A minibinder against a helical site on a bacterial pyrophosphokinase

A methionine, flexible and nonpolar, sits among charged and polar neighbours on a mostly helical patch of the target, 2-amino-4-hydroxy-6-hydroxymethyldihydropteridine pyrophosphokinase from a Crocinitomicaceae bacterium. The enzyme belongs to the folate synthesis pathway. The structures and binding effects described here are a computer model's informed guesses, and none has been measured.

Target sequence: MITKGAIGIGSNQGNRHALLTQATEMLRSIWDCPMRRSSIYETEAWGMAEGTPAFLNQVLLFEWEQMPRAEDLLDDLLHIELELGRIRRPSSNQGYQSRTIDLDLLFLGEHVQSSNRLELPHPRMTSRKFVLEPLNELCPDFIVQPWDQSVQELMNACSDEAPVRLYLSASQE

Starting binder, 79 residues: MRYKVKLLIFDEDGNVEAYEMEMTEEELEELLKDLREGSVDYREYPLSKLSSGTMFSFLFQDEKGRPFMVFATPKELEQ

Co-folded model of the target and the binder:
């Protein structure tokens, strides 16, 4: 059975587009399965320190022939986040004080989980236009459990008023 | 045993060049030995930490400070 899983990726530091590309290629290297990517969208960093750079956000949609273990996927995402932080600061003994890139598991097929390490679907995806907009681009008709709503319905119901603007169209990649 | 090896090369602008190749275990061991000897820094992640069956991943930094990563995934289980 084909299992669709969605990954949200975001960055507001350094060469943001390059970081999204790096994360995408690393994920493609370890998750050897079909992948589609959304356009890249830009949003302001509301609720963060003044002067915080705007975020670039993108969604990746993977299709597995067999559903992987969600915890294994989470471990892979954390690994990629750490490696990208190390590439940006190869000789630094400082920890990552601010994240260079964010990788979020949004959903994995119809899998629903609430545990200390992992909550699926991602609990805040329904309140984030910067997630729902690119996700709607890829799979508007996909029904997200346990809410029993399509991505498009979630997008239409979302109360997030933060502007989300197209940064780079997927057709230009 | 044979491996599918992916090499990612990162440039100063953050672009990524990706190369894919196939090699034997002996060839892979020789490549990794050369990269470790030529690198100013590296880190290995064992297979048990990746879901894909990727045997390990390596982050290397050459003398010019250019980072690159090597992923090696077994193509088949040999008896």
């Amino acid at each position: 059975m084909i299992t669709k899983g969605a990954i949200g990726i975001g960055s507001n530091q350094g060469n943001r587009h390059a970081l999204l590309t790096q994360a995408t290629e690393m994920l493609r290297s370890i998750w050897d399965c079909p992948m589609r990517r959304s356009s890249i969208y830009e949003t302001e960093a509301w609720g963060m320190a003044e002067g915080t750079p705007a975020f670039l956000n993108q969604v990746l949609l993977f299709e597995w022939e067999q559903m992987p273990r969600a915890e294994d996927l989470l471990d892979d995402l954390l690994h990629i986040e750490l490696e990208l932080g190390r590439i940006r600061r190869p000789s630094s003994n400082q920890g990552y004080q601010s994240r260079t890139i964010d990788l979020d598991l949004l959903f994995l097929g119809e899998h629903v989980q609430s545990s200390n390490r992992l909550e699926l679907p991602h609990p805040r995806m329904t309140s984030r236009k910067f997630v729902l907009e690119p996700l709607n681009e890829l799979c508007p008709d996909f029904i997200v459990q346990p809410w029993d709503q399509s991505v498009q319905e979630l997008m239409n119901a979302c109360s997030d008023e933060a502007p989300v603007r197209l940064y780079l169209s997927a057709s230009q990649e | 045993m044979r491996y599918k090896v992916k090499l990612l090369i990162f440039d100063e602008d953050g672009n990524v060049e990706a190369y894919e190749m196939e090699m034997t275990e002996e060839e892979l061991e020789e490549l990794l030995k050369d990269l470790r000897e030529g690198s100013v820094d590296y880190r290995e992640y064992p297979l048990s930490k990746l879901s894909s069956g990727t045997m390990f991943s390596f982050l290397f930094q050459d003398e010019k400070g250019r980072p690159f990563m090597v992923f090696a995934t077994p193509k088949e289980l040999e008896q």

Each candidate makes one substitution in the working design, meaning the best binder so far. At first this is the starting sequence, which the model cannot place on the target with confidence.

Against the working design, Gly14Leu is predicted to leave a poorer binder. It adds a branched, nonpolar side chain to the binder's second strand. Neither version has a reliable pose, so no contact explains the drop.

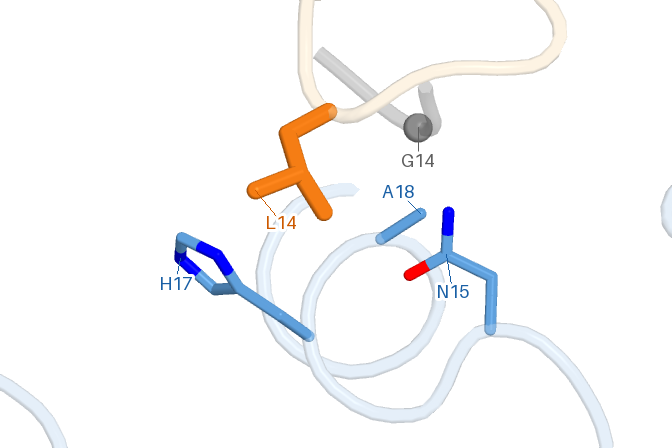
Gly14Leu near target Asn15, His17 and Ala18, with the old side chain gray, the new one orange and target residues blue, as in all close-ups. Dashes in these pictures mark polar contacts in a single prediction; some don't hold up in repeat predictions, and the text doesn't count them.

Once Gln61Arg is in the sequence, affinity is expected to be lower. A neutral amide on the fourth strand becomes a long, positively charged side chain. Placement is uncertain before and after, leaving the cause open.

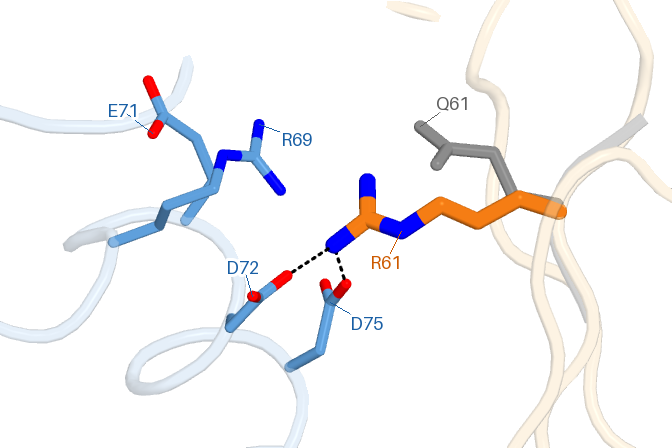
Gln61Arg with target Arg69, Glu71, Asp72 and Asp75.

Gly14Trp behaves in the model as a compromised binder. The largest side chain replaces the smallest, but the extra surface brings no dependable docking.

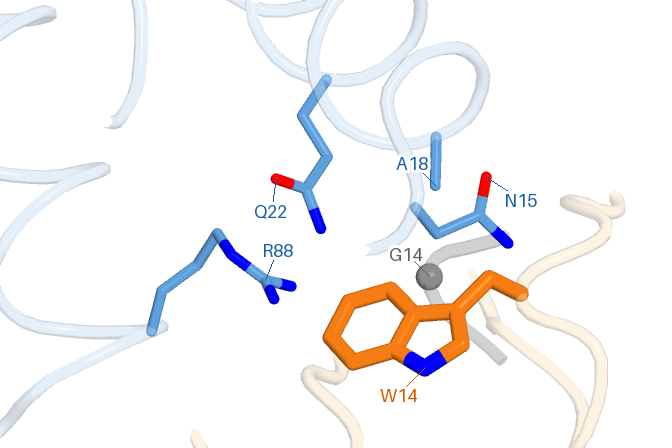
Gly14Trp with target Asn15, Ala18, Gln22 and Arg88.

If the binder takes on Met69Asn, its predicted engagement with the target is impaired. This puts a short, polar side chain in place of a flexible, nonpolar one on the fifth strand. The pose is still unresolved, so no particular lost contact can be blamed.

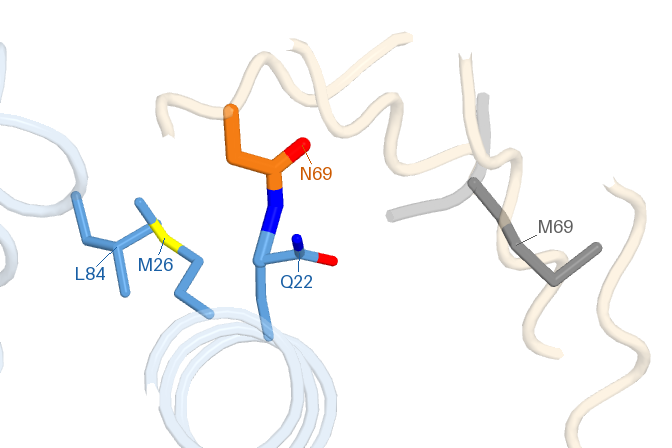
Met69Asn with target Gln22, Met26 and Leu84.

Phe71His is predicted to make a poorer binder than the working design. The fifth strand keeps a ring here, though a smaller and more polar one. Losing nonpolar surface may matter, but neither complex is defined well enough to tell.

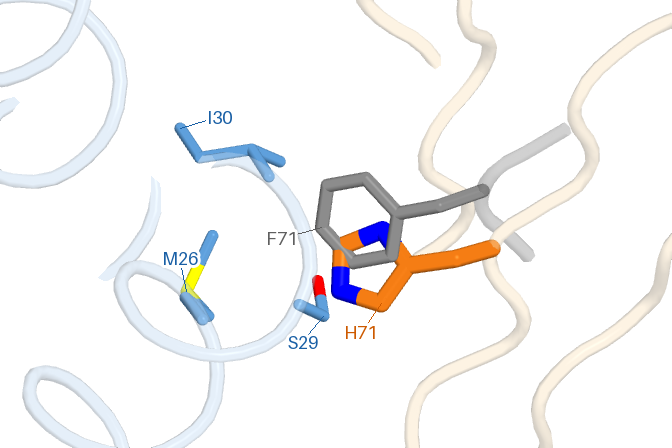
Phe71His with target Met26, Ser29 and Ile30.

With Ser51Asn in the sequence, computed affinity is far higher. The binder now has a credible pose, in which this loop residue forms a hydrogen bond to the backbone of target Ile30. Asparagine reaches farther than serine and may help settle the loop against the target, although that bond may not account for so large a change. Ser51Asn enters the working design.

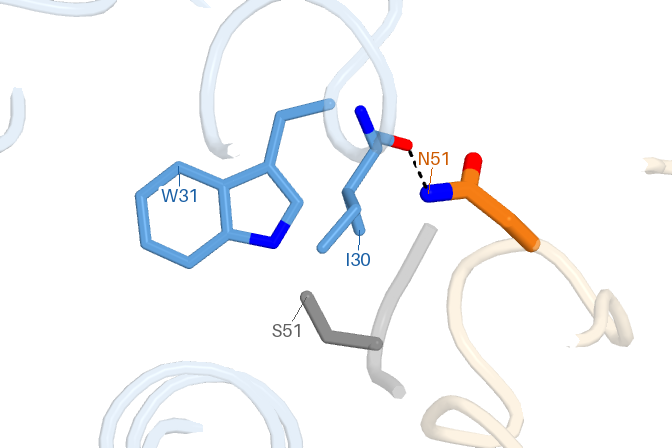
Ser51Asn with target Ile30 and Trp31.

Gln61Lys is modelled as a severely compromised binder. The glutamine has no consistent target contact at this stage, while the lysine just brushes target Arg86. Elsewhere, the backbone of binder Gly14 loses its hydrogen bond to target Gln22. Arginine and lysine both fare worse here, which suggests that positive charge is unwelcome, perhaps because Arg86 is close.

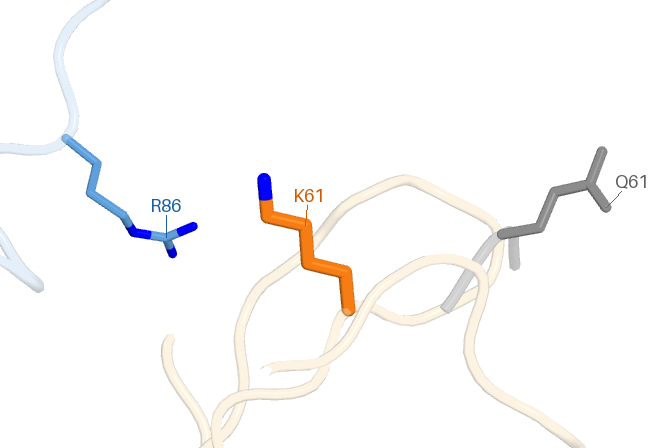
Gln61Lys with target Arg86.

If the binder takes on Tyr45Pro, its engagement is predicted to be badly impaired. The tyrosine, on the third strand, lies against target His79 and Glu83 and forms a hydrogen bond with the glutamate. With proline there is no longer a trustworthy pose. Proline removes both ring and hydroxyl, and its lack of a backbone NH could also disturb the strand.

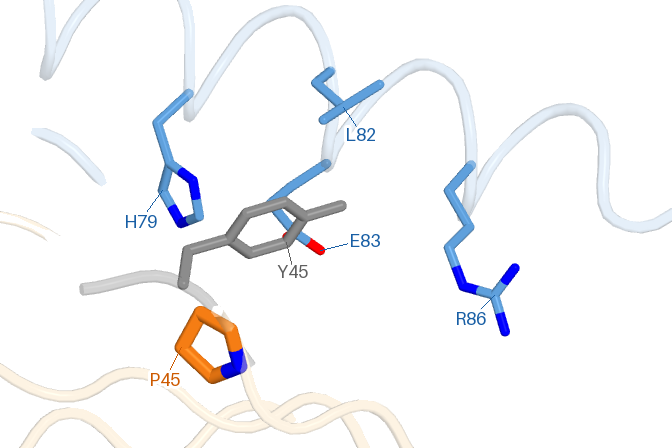
Tyr45Pro with target His79, Leu82, Glu83 and Arg86.

Against the working design, Gly14Asn is predicted to leave a far poorer binder. The glycine makes a backbone hydrogen bond to target Gln22, whereas the asparagine version cannot be placed reliably. Since a polar side chain fails as the nonpolar ones do, the position may need glycine's small size or backbone freedom.

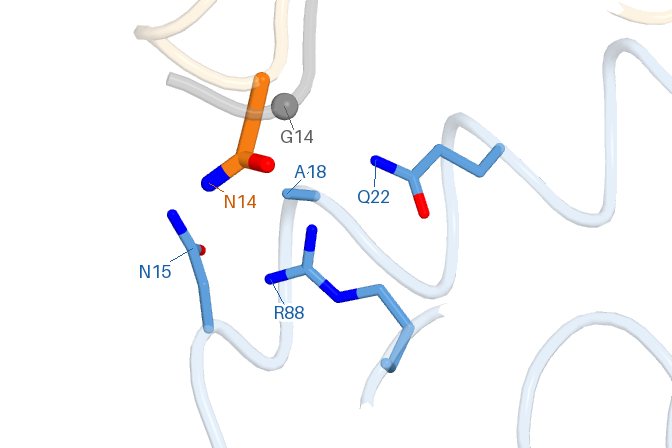
Gly14Asn with target Asn15, Ala18, Gln22 and Arg88.

Once Ser48Arg is in the sequence, predicted affinity is higher. The serine, on the third strand, rests against target Asp72 and hydrogen bonds to Asp76 through both backbone and side chain. Arginine keeps the packing on Asp72 and forms salt bridges with both aspartates, so a long, positive side chain appears well matched to this acidic spot.

Other contacts shift with it. Binder Leu47 and Ser57 gain packing and a hydrogen bond, respectively, with target His79, and binder Met55 settles against target Ile30. In exchange, binder Asp41 gives up a salt bridge with target Arg86, and binder Tyr45 lets go of target Glu83. Ser48Arg joins Ser51Asn in the working design.

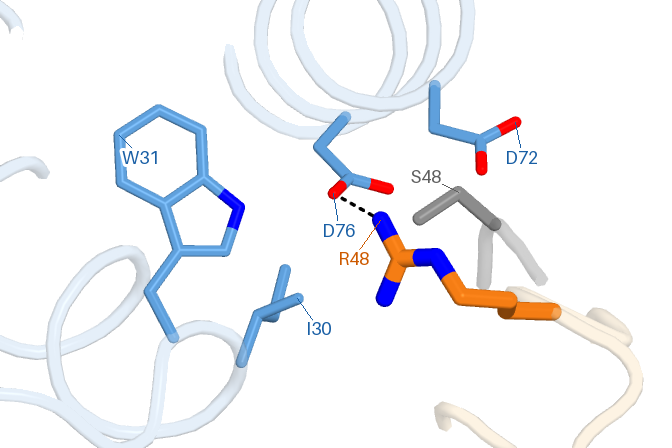
Ser48Arg with target Ile30, Trp31, Asp72 and Asp76.

Gly14Asp behaves in the model as a heavily compromised binder. In place of glycine's backbone bond to target Gln22, the aspartate packs against target His17 and hydrogen bonds to it, with the binder in a different pose. The new contacts therefore belong to another, less favoured arrangement, consistent with the working pose needing glycine.

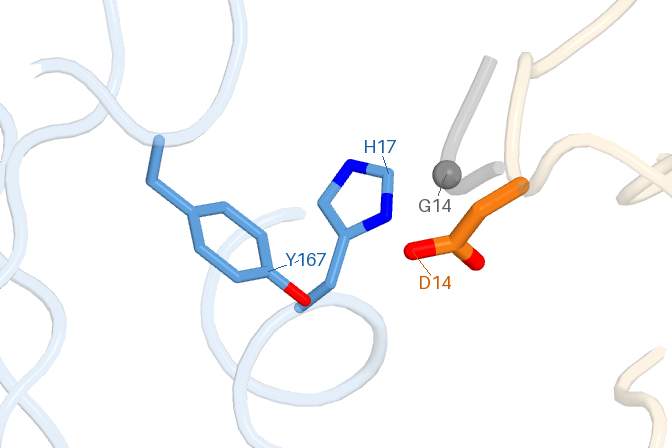
Gly14Asp with target His17 and Tyr167.

If the binder takes on Met55Val, its engagement is expected to be impaired. Methionine reaches from the fourth strand to target Ile30, while valine makes no lasting target contact. Binder Arg48 also loses its salt bridge with target Asp72. Both side chains are nonpolar, so the likely difference is reach.

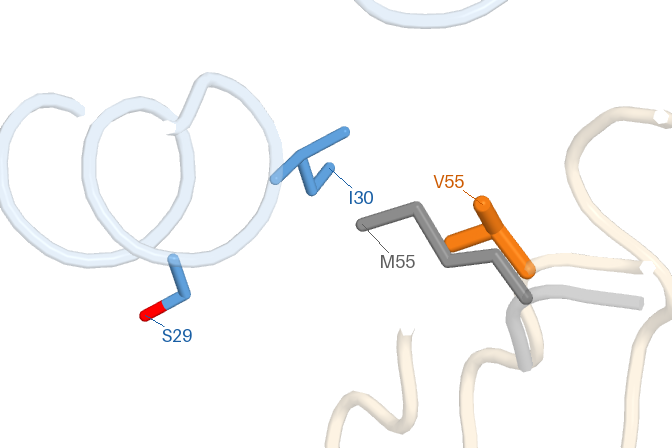
Met55Val with target Ser29 and Ile30.

Lys6Tyr is predicted to give a much poorer binder than the working design. The lysine, on the first strand, lies against target Ser29, and with tyrosine the model loses confidence in the pose. A rigid, neutral ring may be a poor stand-in for a flexible, charged chain here.

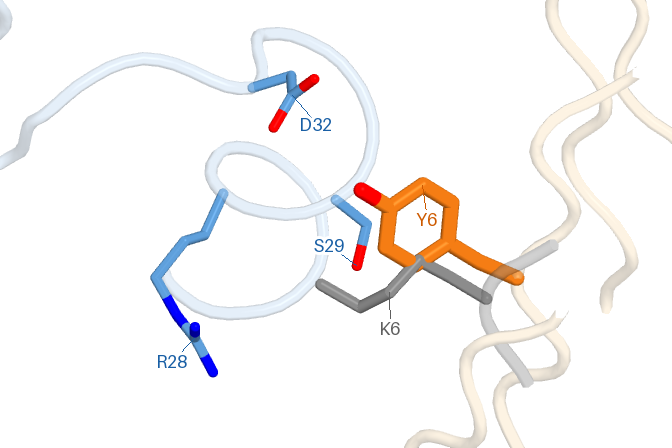
Lys6Tyr with target Arg28, Ser29 and Asp32.

With Phe10Leu in the sequence, computed affinity is far lower. Phenylalanine on the first strand touches target Gln22 and Ile87, but leucine retains only Gln22. The backbone of binder Asp11 gains a hydrogen bond to Gln22, while those from binder Asp13 to target Asn15 and from binder Gly14 to Gln22 disappear. Binder Met69 also comes off target Glu83. The ring probably spans a gap that leucine cannot, holding its neighbours in position.

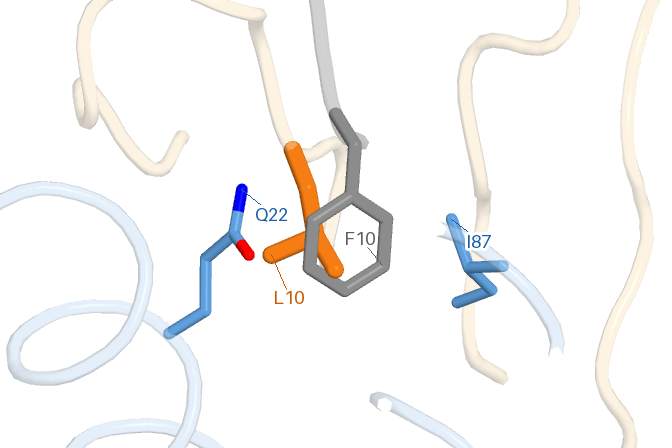
Phe10Leu with target Gln22 and Ile87.

Lys6Arg is modelled as an improved binder. Where lysine only lies against target Ser29, arginine also hydrogen bonds to it, packs along target Arg28 and forms a salt bridge with target Glu25. Binder Val16 gains contact with target Thr21, and binder Arg48 adds a hydrogen bond to the backbone of target Asp72. The charge is unchanged, so the benefit plausibly comes from arginine's reach and its broad hydrogen-bonding tip, which tyrosine also lacks. The working design becomes Lys6Arg/Ser48Arg/Ser51Asn.

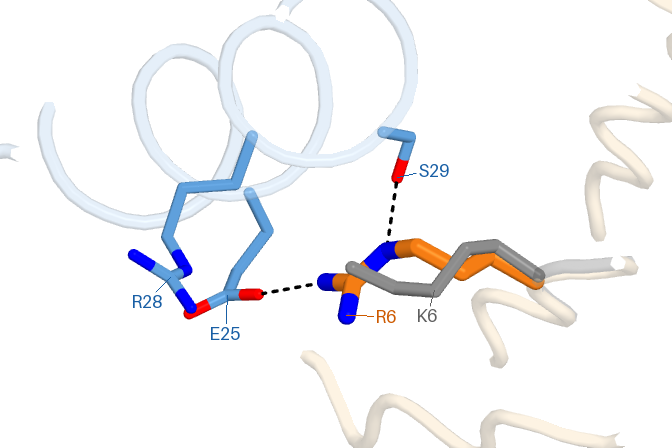
Lys6Arg with target Glu25, Arg28 and Ser29.

If the binder takes on Asp13Tyr, its predicted engagement is roughly preserved. Both versions of this loop residue bond to target Asn15 through the backbone, which probably explains why the side chain matters so little. With no clear gain, the working design keeps aspartate.

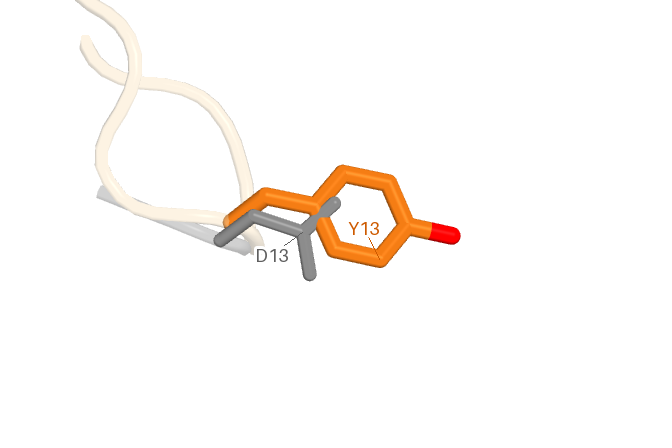
Asp13Tyr, with no target residue close enough to be drawn.

Against the working design, Thr73Phe is predicted to leave a far poorer binder. Threonine on the fifth strand only grazes target Ser29, and phenylalanine does little more, grazing Ile30 as well. Meanwhile binder Ser57 loses its packing against target His79, and binder Met69 against target Glu83. The bulky ring may tilt the sheet without finding a snug place of its own.

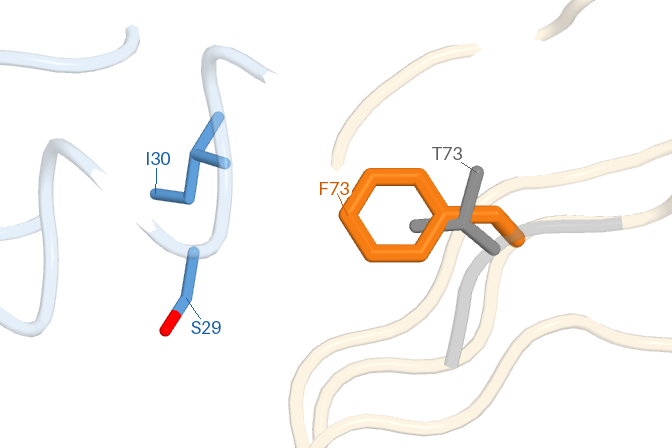
Thr73Phe with target Ser29 and Ile30.

Once Phe10Leu is added to the working design that carries Arg6, expected affinity is again far lower. Phenylalanine now touches target Met26 along with Gln22 and Ile87, and leucine still keeps only Gln22. Binder Ser57 stops packing against target His79, and binder Leu59 against target Arg86. Losing the Ile87 contact in both backgrounds strengthens the case that the ring's size and shape matter.

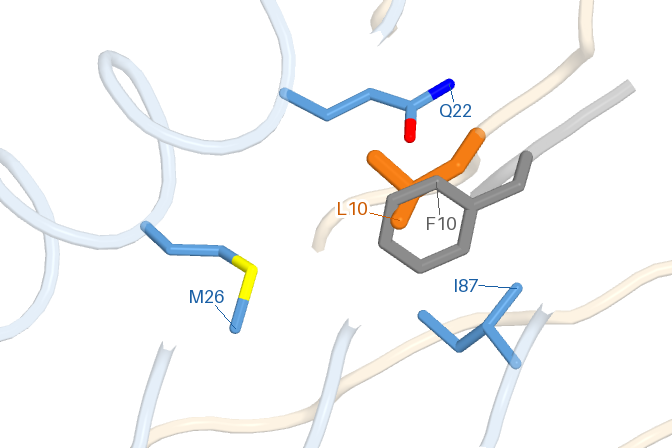
Phe10Leu with target Gln22, Met26 and Ile87.

The best design overall is Lys6Arg/Ser48Arg/Ser51Asn, which has a confidently modelled interface and is predicted to bind far better than the start.

Final sequence: MRYKVRLLIFDEDGNVEAYEMEMTEEELEELLKDLREGSVDYREYPLRKLNSGTMFSFLFQDEKGRPFMVFATPKELEQ

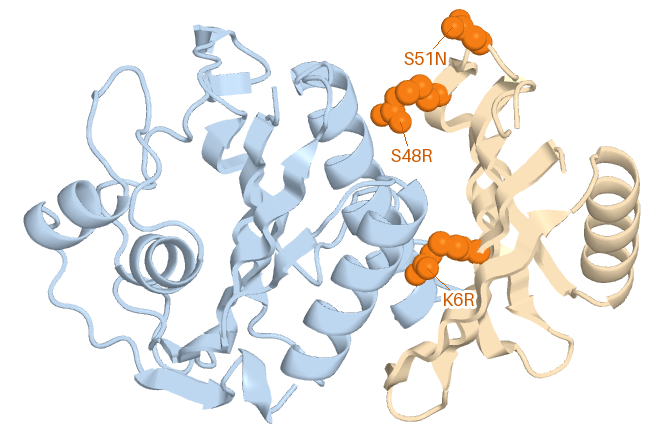
The final complex, with the target pale blue, the binder pale orange and the side chains that differ from the start as orange spheres.

The predictions favor a binder that lays a sheet across the target's helices and covers Met26, Ile30 and Ile87 with nonpolar side chains. Binder Leu8, Phe10, Met69 and Phe71 gather on Met26. Binder Leu47, Met55 and Phe71 cover Ile30, while binder Phe10, Leu59, Pro67 and Met69 meet Ile87. The candidates support an aromatic ring at position 10, a long nonpolar chain at 55 and keeping Tyr45 against target His79. They also point, less securely, to keeping positions 69 and 71 nonpolar.

Around this core, the model favors arginine at binder position 6, for target Glu25 and Ser29, and at 48, for target Asp72 and Asp76. Asparagine is preferred to serine at 51, although its bond to Ile30 is not among the final contacts. Position 14 does best as glycine, with its backbone bonded to target Gln22, and 61 as neutral glutamine, which in the final design bonds to the backbone of target Pro90. Position 13 works through its backbone and tolerates either side chain tried. The changes to avoid, on these predictions, are adding a side chain at 14, positive charge at 61, proline at 45, an aromatic ring at 6 or 73, and smaller residues in the nonpolar core.